The surface covered by this nanobody combines helices and adjoining loops of an anti-anti-sigma factor from Carboxydocella, with hydrophobic side chains lying beside acidic ones. All structures and effects on binding are predicted by computation, and none comes from experiment.

Target sequence: MLQVEKERLGERALIKISGALDLGTADAFKQQLVPLLLGETEVVFNFCGVKFIDSTGMGAVLDFLEELTLLGVTVTGWEIGPTLFEILQLLGMVVPAENGWVLKATDKEIPLALVCRDQ

Starting nanobody sequence: QVQLQESGGGLVQAGGSLRLSCAASGRTDSIFAMGWFRQAPGKEREFVAAIIWIIGYTKYVDSVKGRFTISRDNSKNTVYLEMNSLKPEDTAVYYCGASVEPGFGFSRESFYDYWGQGTQVTVSS

Here is the predicted structure of the unmutated complex.
Amino acid sequence: MLQVEKERLGERALIKISGALDLGTADAFKQQLVPLLLGETEVVFNFCGVKFIDSTGMGAVLDFLEELTLLGVTVTGWEIGPTLFEILQLLGMVVPAENGWVLKATDKEIPLALVCRDQ
Amino acid sequence: QVQLQESGGGLVQAGGSLRLSCAASGRTDSIFAMGWFRQAPGKEREFVAAIIWIIGYTKYVDSVKGRFTISRDNSKNTVYLEMNSLKPEDTAVYYCGASVEPGFGFSRESFYDYWGQGTQVTVSS
């Protein structure tokens, strides 16, 4: 079961994702997110509630990053735990930065905050 | 440096099937994703399907969903496009592309760094 919730974080929106990201939930992830992003320009994603993610779920998240650009939405941070961090490292997308880590994909860099206890 | 070679194109009647192959050689350990694009006469090259190599995620253009399947054979560094229920509008030169940089935007030509020379698929009515 997948849930996506929006909270206000000052001028930005905090998008909290929980449950499972897999073949059974990948479409629901995209469908739940688009309405929440209408009218938003900057968002932070929080993945602390994600208890399971597989290759289909990871691909759906990555694929959706392209759609966010088309919607005019800037992702200013990902809040993640050790398991998701390790997956991103295996994909070659984690780069050290002065104040921590960034997700680097194509020509974009998104700050990563390693703040969740689990992933 | 990655070299790509497509094969499997040909002439087929509408409703028929074809399987395209794209064999990668060279520095294949650097491949992040591979994709298929097609170009009909007088049109721009359009996205058909892609696969992220390590995790197996696949993406399709809406017009081919349910009819085409992209897959990989890791032991041969080869990507396949199984095309079923072919229609005359599927007629095009099909190109294989490969990206060696992690990223997203898999439906864009600019994401792919290396290209094959293409294979012709012709679907007669």
């Amino acid at each position: 079961m997948l849930q996506v919730e929006k909270e206000r974080l000052g001028e930005r929106a905090l998008i909290k994702i929980s449950g499972a990201l897999d073949l059974g939930t990948a479409d629901a992830f995209k469908q739940q997110l688009v309405p929440l992003l209408l009218g938003e320009t900057e968002v932070v994603f929080n993945f602390c509630g994600v208890k399971f993610i597989d290759s289909t779920g990871m691909g759906a998240v990555l694929d959706f990053l392209e759609e966010l650009t088309l919607l005019g939405v800037t992702v200013t941070g990902w809040e993640i735990g050790p398991t998701l961090f390790e997956i991103l490292q295996l994909l070659g997308m984690v780069v050290p930065a002065e104040n921590g880590w960034v997700l680097k994909a194509t020509d974009k860099e998104i700050p990563l905050a390693l703040v969740c206890r689990d992933q | 440096q990655v070299q790509l070679q497509e094969s499997g194109g040909g002439l087929v009647q509408a409703g028929g099937s074809l399987r395209l192959s794209c064999a990668a050689s060279g520095r294949t350990d650097s491949i992040f994703a591979m994709g298929w694009f097609r170009q009909a006469p007088g049109k721009e090259r359009e996205f058909v399907a892609a696969i992220i190599w390590i995790i197996g995620y696949t993406k399709y253009v809406d017009s081919v969903k349910g009819r085409f399947t992209i897959s990989r054979d890791n032991s041969k560094n080869t990507v396949y496009l199984e095309m079923n229920s072919l229609k005359p509008e599927d007629t095009a030169v099909y190109y294989c592309g490969a990206s060696v940089e992690p990223g997203f935007g898999f439906s864009r030509e600019s994401f792919y760094d290396y290209w094959g020379q293409g294979t012709q698929v012709t679907v007669s009515s």

Numbering is sequential along each chain and follows no antibody scheme. In the starting model, CDR2 lies against the target's helical stretch from S55 to D63, CDR3 reaches its E66 and the loop around T106, and CDR1 touches its M93. Each mutant is made from, and compared with, the best design so far, called the reference. Substitutions always refer to the binder.

## Mutant 1

F32Q with K59N is computed to be strongly unfavorable. In the reference, F32 of CDR1 packs against target M93, and K59 of CDR2 forms a salt bridge with target D63. Glutamine offers less hydrophobic surface and asparagine has no charge, so either could be responsible. The mutant cannot be placed reliably on the target, which leaves its contacts unknown.

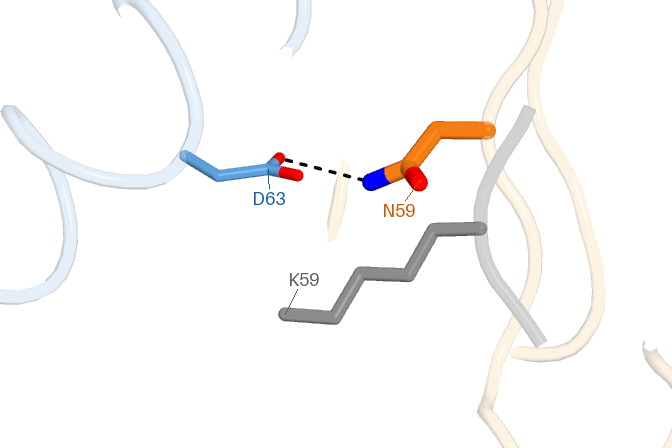
K59N beside target D63, with the old side chain in gray, the new one in orange and the target in blue. The close-ups each come from a single predicted structure, whose polar contacts are dashed; the discussion ignores those that don't recur across predictions.

## Mutant 2

I55S scores far below the reference. Binder I55, in CDR2, packs against target S55 and L91 and hydrogen-bonds to that serine through its backbone. The model finds no dependable pose for the mutant. Any residue supplies a backbone, so the likely loss is the hydrophobic bulk next to target L91.

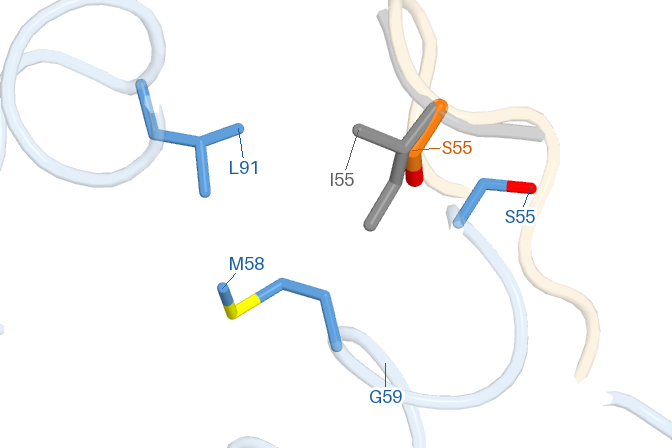
I55S laid onto the earlier design's pose, with target S55, M58, G59 and L91.

## Mutant 3

I52Q is predicted to be harmful, and the docking becomes uncertain. Binder I52 has no persistent contact with the target, so no lost interaction accounts for this. The isoleucine may help to hold CDR2 in shape.

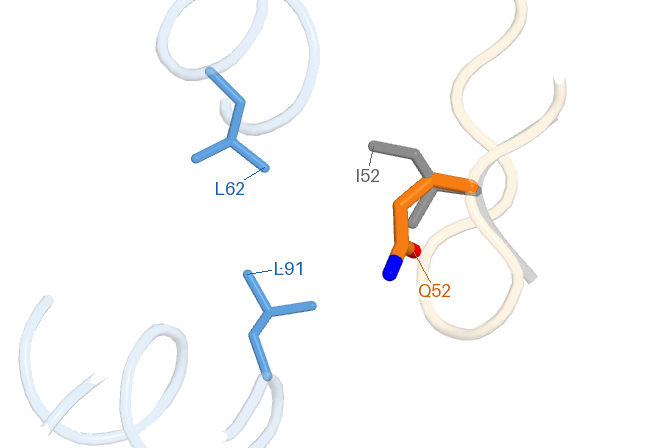
I52Q with target L62 and L91.

## Mutant 4

With Y57R, the modelled interface deteriorates sharply and no clear binding mode remains. This CDR2 tyrosine lies over target G59 and A60 and hydrogen-bonds to target D63. Arginine could in principle pair with the aspartate, but the flat patch left by glycine and alanine probably suits a ring better than a flexible, charged chain.

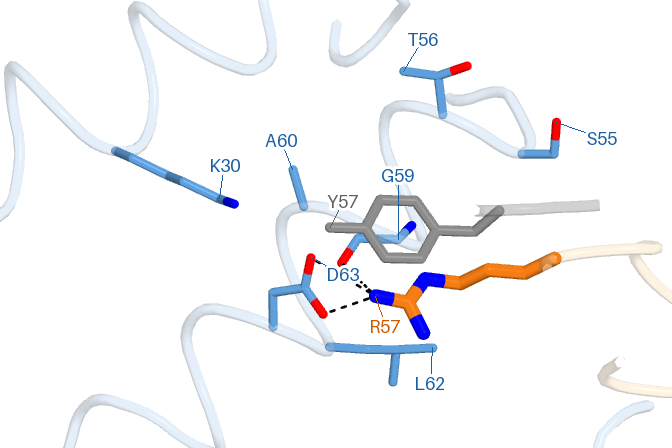
Y57R among target residues including G59, A60 and D63.

## Mutant 5

The G103Y mutant is much less likely to bind, by the model, and has no trustworthy pose. Binder G103, in CDR3, only grazes target M93, A105 and T106. There may be no room for a ring here, or the loop may need a backbone conformation that glycine adopts most easily.

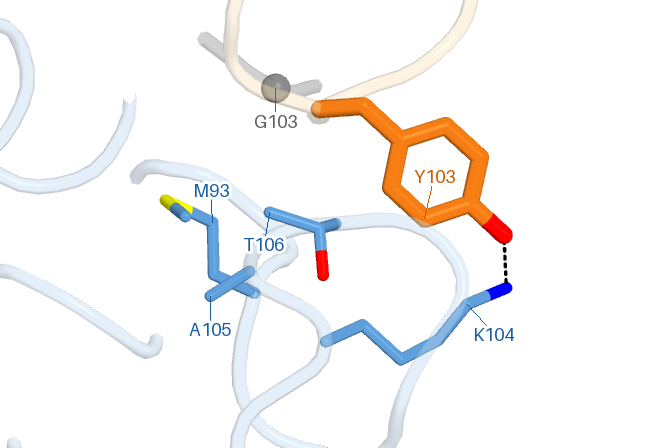
G103Y with target M93, K104, A105 and T106.

## Mutant 6

Together, F32P, K59R and F106L score well below the reference. Binder F32 normally rests on target M93, while K59 and the CDR3 residue F106 both meet target D63. Arginine keeps the charge, but proline constrains CDR1 and two aromatic rings disappear. The resulting complex is poorly defined, and the cause cannot be assigned to one substitution.

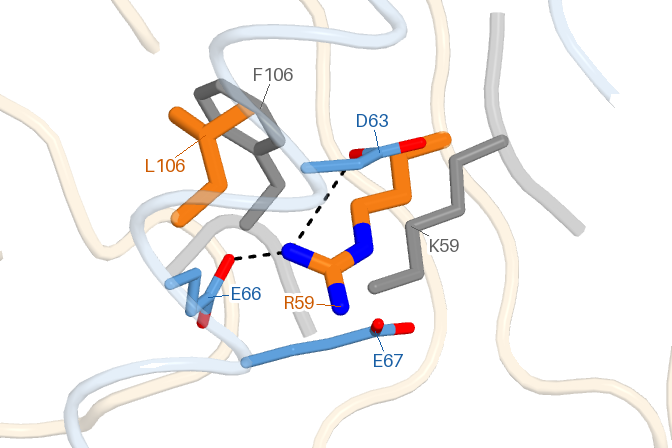
K59R and F106L with target D63, E66 and E67.

## Mutant 7

R108Y is predicted to be harmless but brings no advantage, so the reference is kept. In CDR3, the tyrosine packs against target E66 as the arginine does, without the salt bridge. Meanwhile binder K59 gains a salt bridge to that glutamate, and binder S107 and the F106 backbone gain hydrogen bonds to it. These new partners may offset the loss.

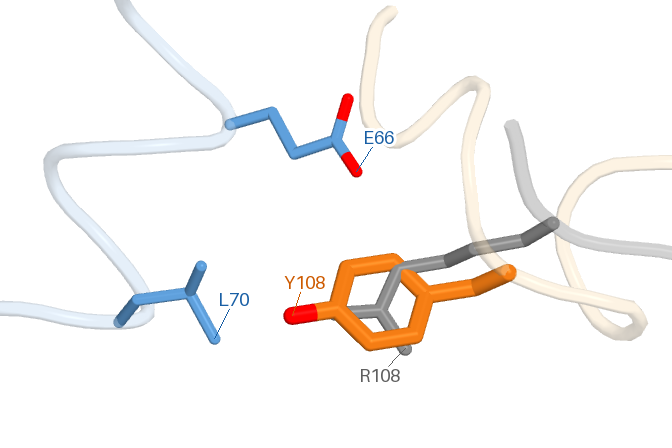
R108Y with target E66 and L70.

## Mutant 8

The combination of P102E, G103S and F104Y is computed to be very unfavorable. In the reference, binder P102 rests on target G92 and M93, G103 skims the surface, and F104 packs against target L65, E66, A105 and K108. Both P102 and F104 also bond through their backbones to target T106. Making this whole CDR3 segment more polar may disturb both packing and loop shape, although the pose is too uncertain to tell.

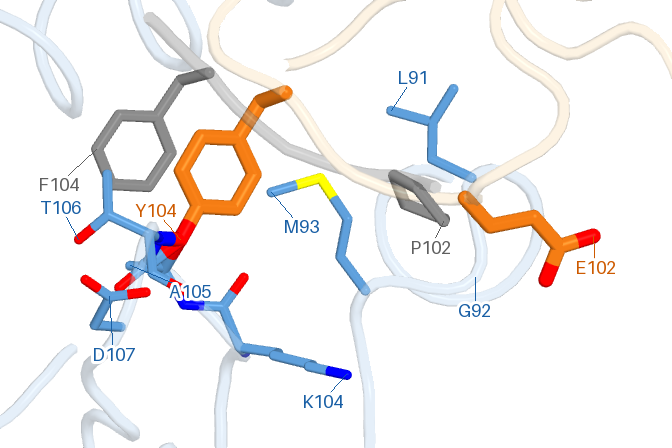
F104Y and P102E with target residues including G92, M93, A105 and T106.

## Mutant 9

I55W, F104R and G105W together are predicted to be severely harmful, and the model fails to settle on a complex. Binder I55 normally meets target L91, F104 meets target L65, and G105 just brushes target E66. Crowding by either tryptophan, or a charge placed against hydrophobic surface, could explain the result.

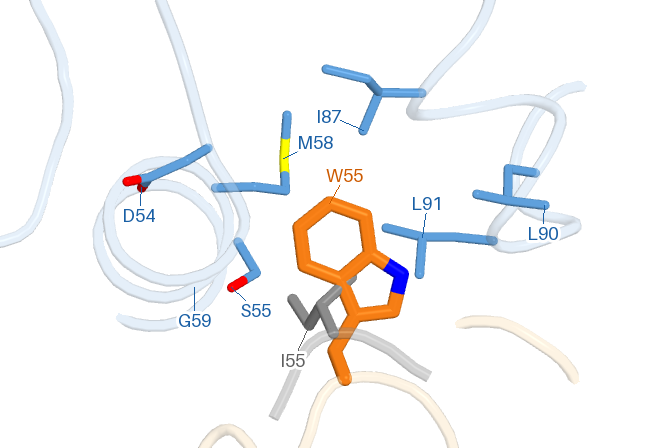
I55W with target residues including S55, M58, L90 and L91.

## Mutant 10

With Y57D and F106H, the design scores far below the reference and lacks a credible pose. Both original rings pack against target D63. Aspartate at binder position 57 would leave target G59 and A60 less covered and bring a like charge near D63. That is a plausible cause, but the histidine may contribute too.

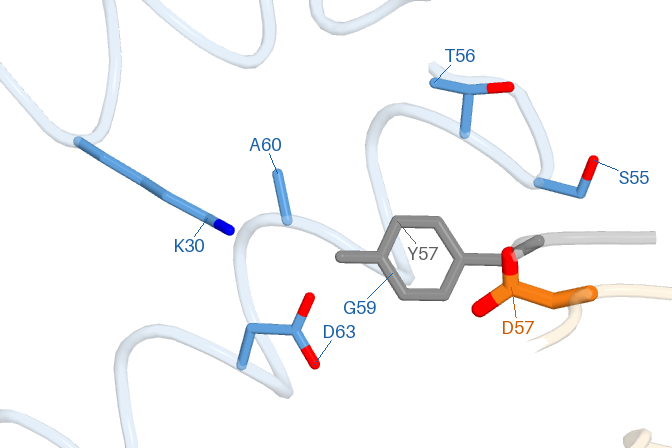
Y57D with target residues including G59, A60 and D63.

## Mutant 11

With I55L, the modelled interface improves, and this mutant becomes the reference. Leucine retains the backbone hydrogen bond to target S55 and the packing against target S55 and L91, and it also reaches target M58. Branching one carbon farther from the backbone apparently fits this hydrophobic patch better. In CDR3, binder S107 and the F106 backbone gain hydrogen bonds to target E66.

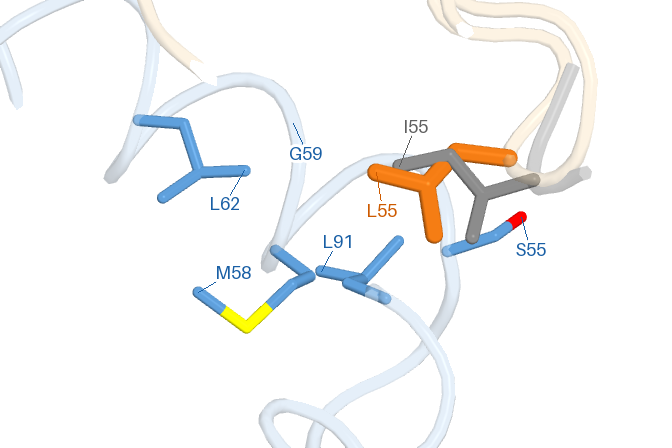
I55L with target S55, M58, G59, L62 and L91.

## Mutant 12

S99K with F104I is computed to be favorable, and both are carried forward. Neither residue at CDR3 position 99 holds a lasting target contact. At position 104, isoleucine keeps the packing against target L65 and K108, trades target E66 and A105 for L62, and makes a backbone hydrogen bond to target T106. The binder loses the P102 backbone bond to target T106 and the F106 and S107 bonds to target E66. A better fit against the two leucines may outweigh these losses, though S99K could also help.

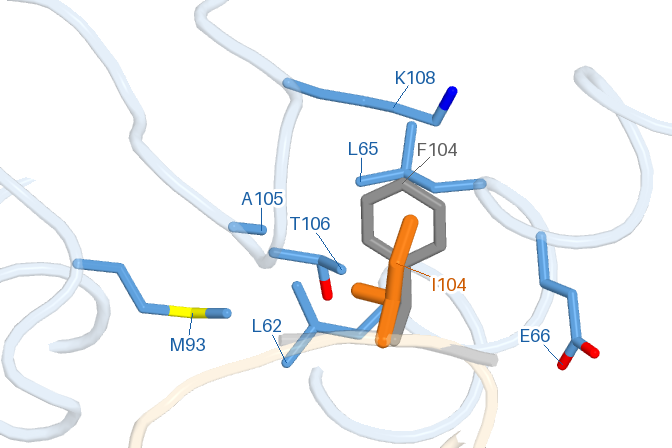
F104I with target residues including L62, L65, E66 and T106.

## Mutant 13

Y57G with G105N makes binding far less likely, by the model, and the nanobody's position becomes uncertain. In the current reference, binder Y57 covers target T56, G59 and A60, and glycine would remove that packing. Asparagine adds a side chain where binder G105 passes close to target E66. Either could be costly.

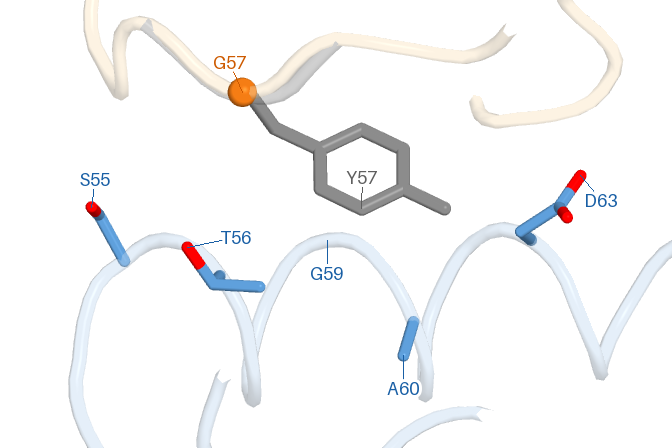
Y57G laid onto the earlier design's pose, with target S55, T56, G59, A60 and D63.

## Mutant 14

S110A scores above the reference and replaces it. Neither serine nor alanine at this CDR3 position contacts the target steadily, but the loop's other contacts shift. Binder E101 gains a salt bridge to target K104, binder I104 exchanges target K108 for A105, and the F106 backbone regains its bond to target E66. Binder P102 stops packing against target M93, as does R108 against target E66. The benefit is probably indirect, through loop conformation.

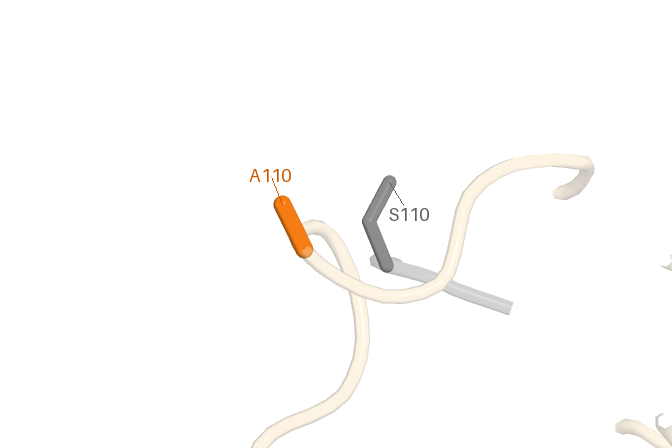
S110A, with no target residue near enough to be drawn.

## Mutant 15

W53I, E109L and F111D are predicted to be helpful as a set, and all three are retained. Binder positions 53 (CDR2) and 109 (CDR3) have no stable target contact before or after. Binder F111 packs against target E66 and T106; the aspartate keeps the T106 contact and adds a hydrogen bond to it, while placing a like charge near E66. Binder I104 gains backbone-to-backbone bonds with target K104 and T106, and F106 now packs against target E66. The backbone pairing may outweigh the repulsion, but no single substitution can be credited.

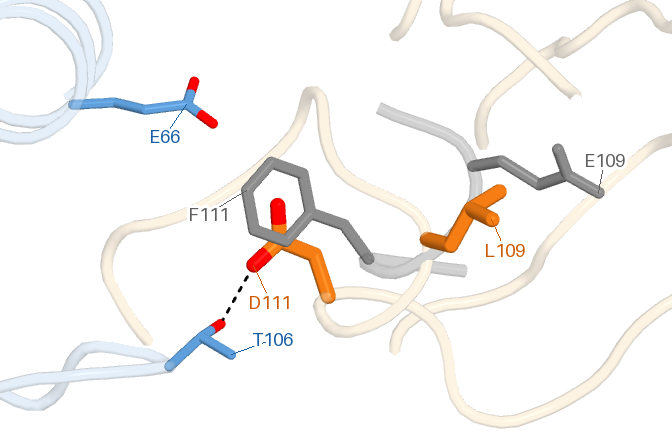
F111D and E109L with target E66 and T106.

## Mutant 16

The I31T mutant is more likely to bind, by the model, and becomes the reference. This CDR1 position has no consistent target contact with either side chain, so the contacts do not explain the gain.

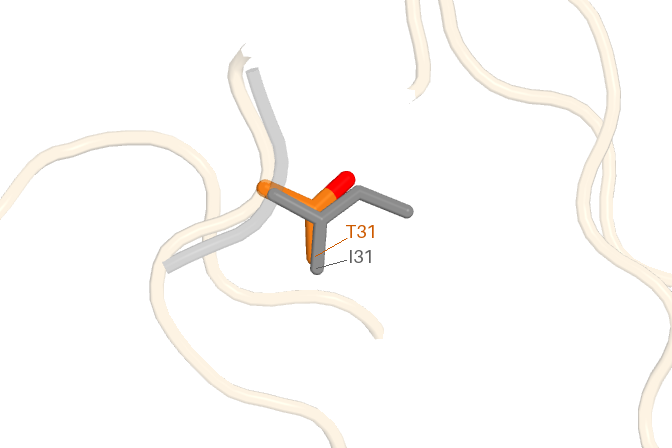
I31T, with no target residue within drawing range.

## Mutant 17

With P102I, I104T and F106L, the modelled interface deteriorates badly and no reliable pose emerges. In the reference, binder P102 touches target G92, and F106 packs against target L62 and E66. Binder I104 nestles among target L62, L65, E66, M93, L103 and A105. Threonine is smaller and more polar and probably fills this site poorly, but losing the rigid proline or the aromatic ring may matter as well.

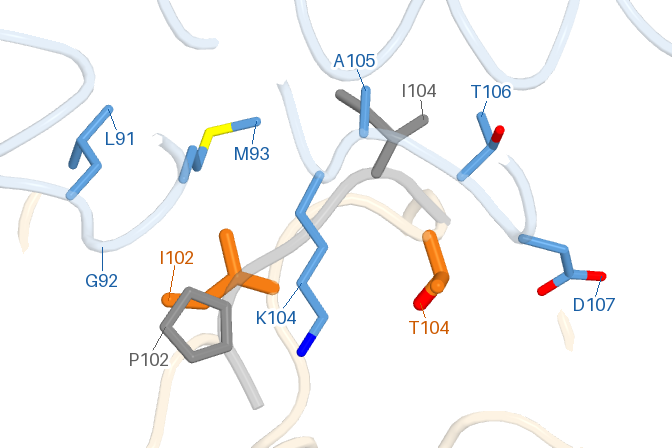
I104T and P102I with target residues including G92, M93, A105 and T106.

## Mutant 18

G105H is computed to be highly unfavorable and is not adopted. Glycine only skims target E66 and T106, whereas histidine packs against E66 and hydrogen-bonds to it. Binder I54 also gains contact with target L90, and F106 with target D63. However, binder I104 loses target M93 and L103, and the salt bridge from binder E101 to target K104 breaks. The added side chain appears to displace CDR3 from more valuable contacts.

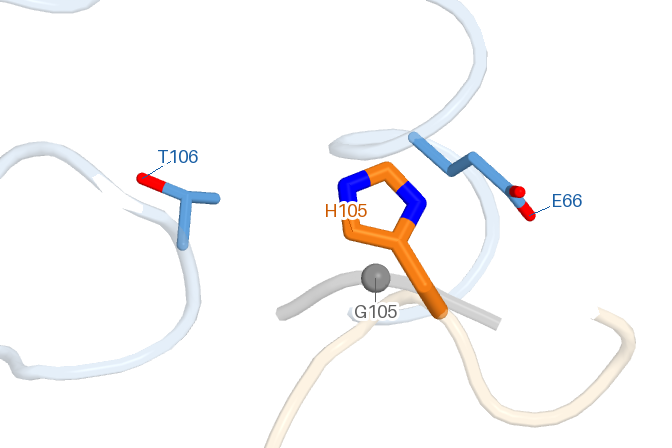
G105H with target E66 and T106.

## The final design and what the target favors

The best design overall is mutant 16, which carries I31T, W53I, I55L, S99K, F104I, E109L, S110A and F111D. It scores far above the starting nanobody, and its interface is predicted with confidence.

Final nanobody sequence: QVQLQESGGGLVQAGGSLRLSCAASGRTDSTFAMGWFRQAPGKEREFVAAIIIILGYTKYVDSVKGRFTISRDNSKNTVYLEMNSLKPEDTAVYYCGAKVEPGIGFSRLADYDYWGQGTQVTVSS

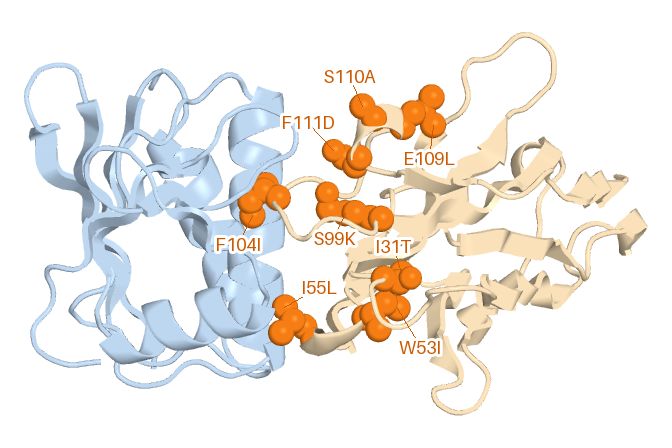
The final complex, with the target in pale blue, the binder in pale orange and side chains that differ from the start as orange spheres.

The predictions favor two aliphatic anchors. One is leucine at binder position 55, against target M58 and L91. The other is isoleucine at binder position 104, among target L62, L65, M93, L103 and A105, with its backbone paired to target K104 and T106, although it is tested only alongside S99K. They also favor keeping tyrosine at binder position 57, over target G59 and A60 and bonded to D63. Binder F32, P102 and F106 supply further packing, but their individual importance is untested.

Around these contacts, the modelled interface pairs binder K59 with target D63 and E66, binder S107 with target E66, binder E101 with target K104, and binder D111 with target T106. Binder R108 ends up against target L70 and D107, though tyrosine does about as well there in the starting design.

The predictions argue against serine at binder position 55, arginine at 57, glutamine at 52, and bulky side chains in place of the glycines at 103 and 105. A new hydrogen bond is unlikely to pay if it unseats an anchor, whereas small changes away from the interface, such as S110A and I31T, can improve predicted binding.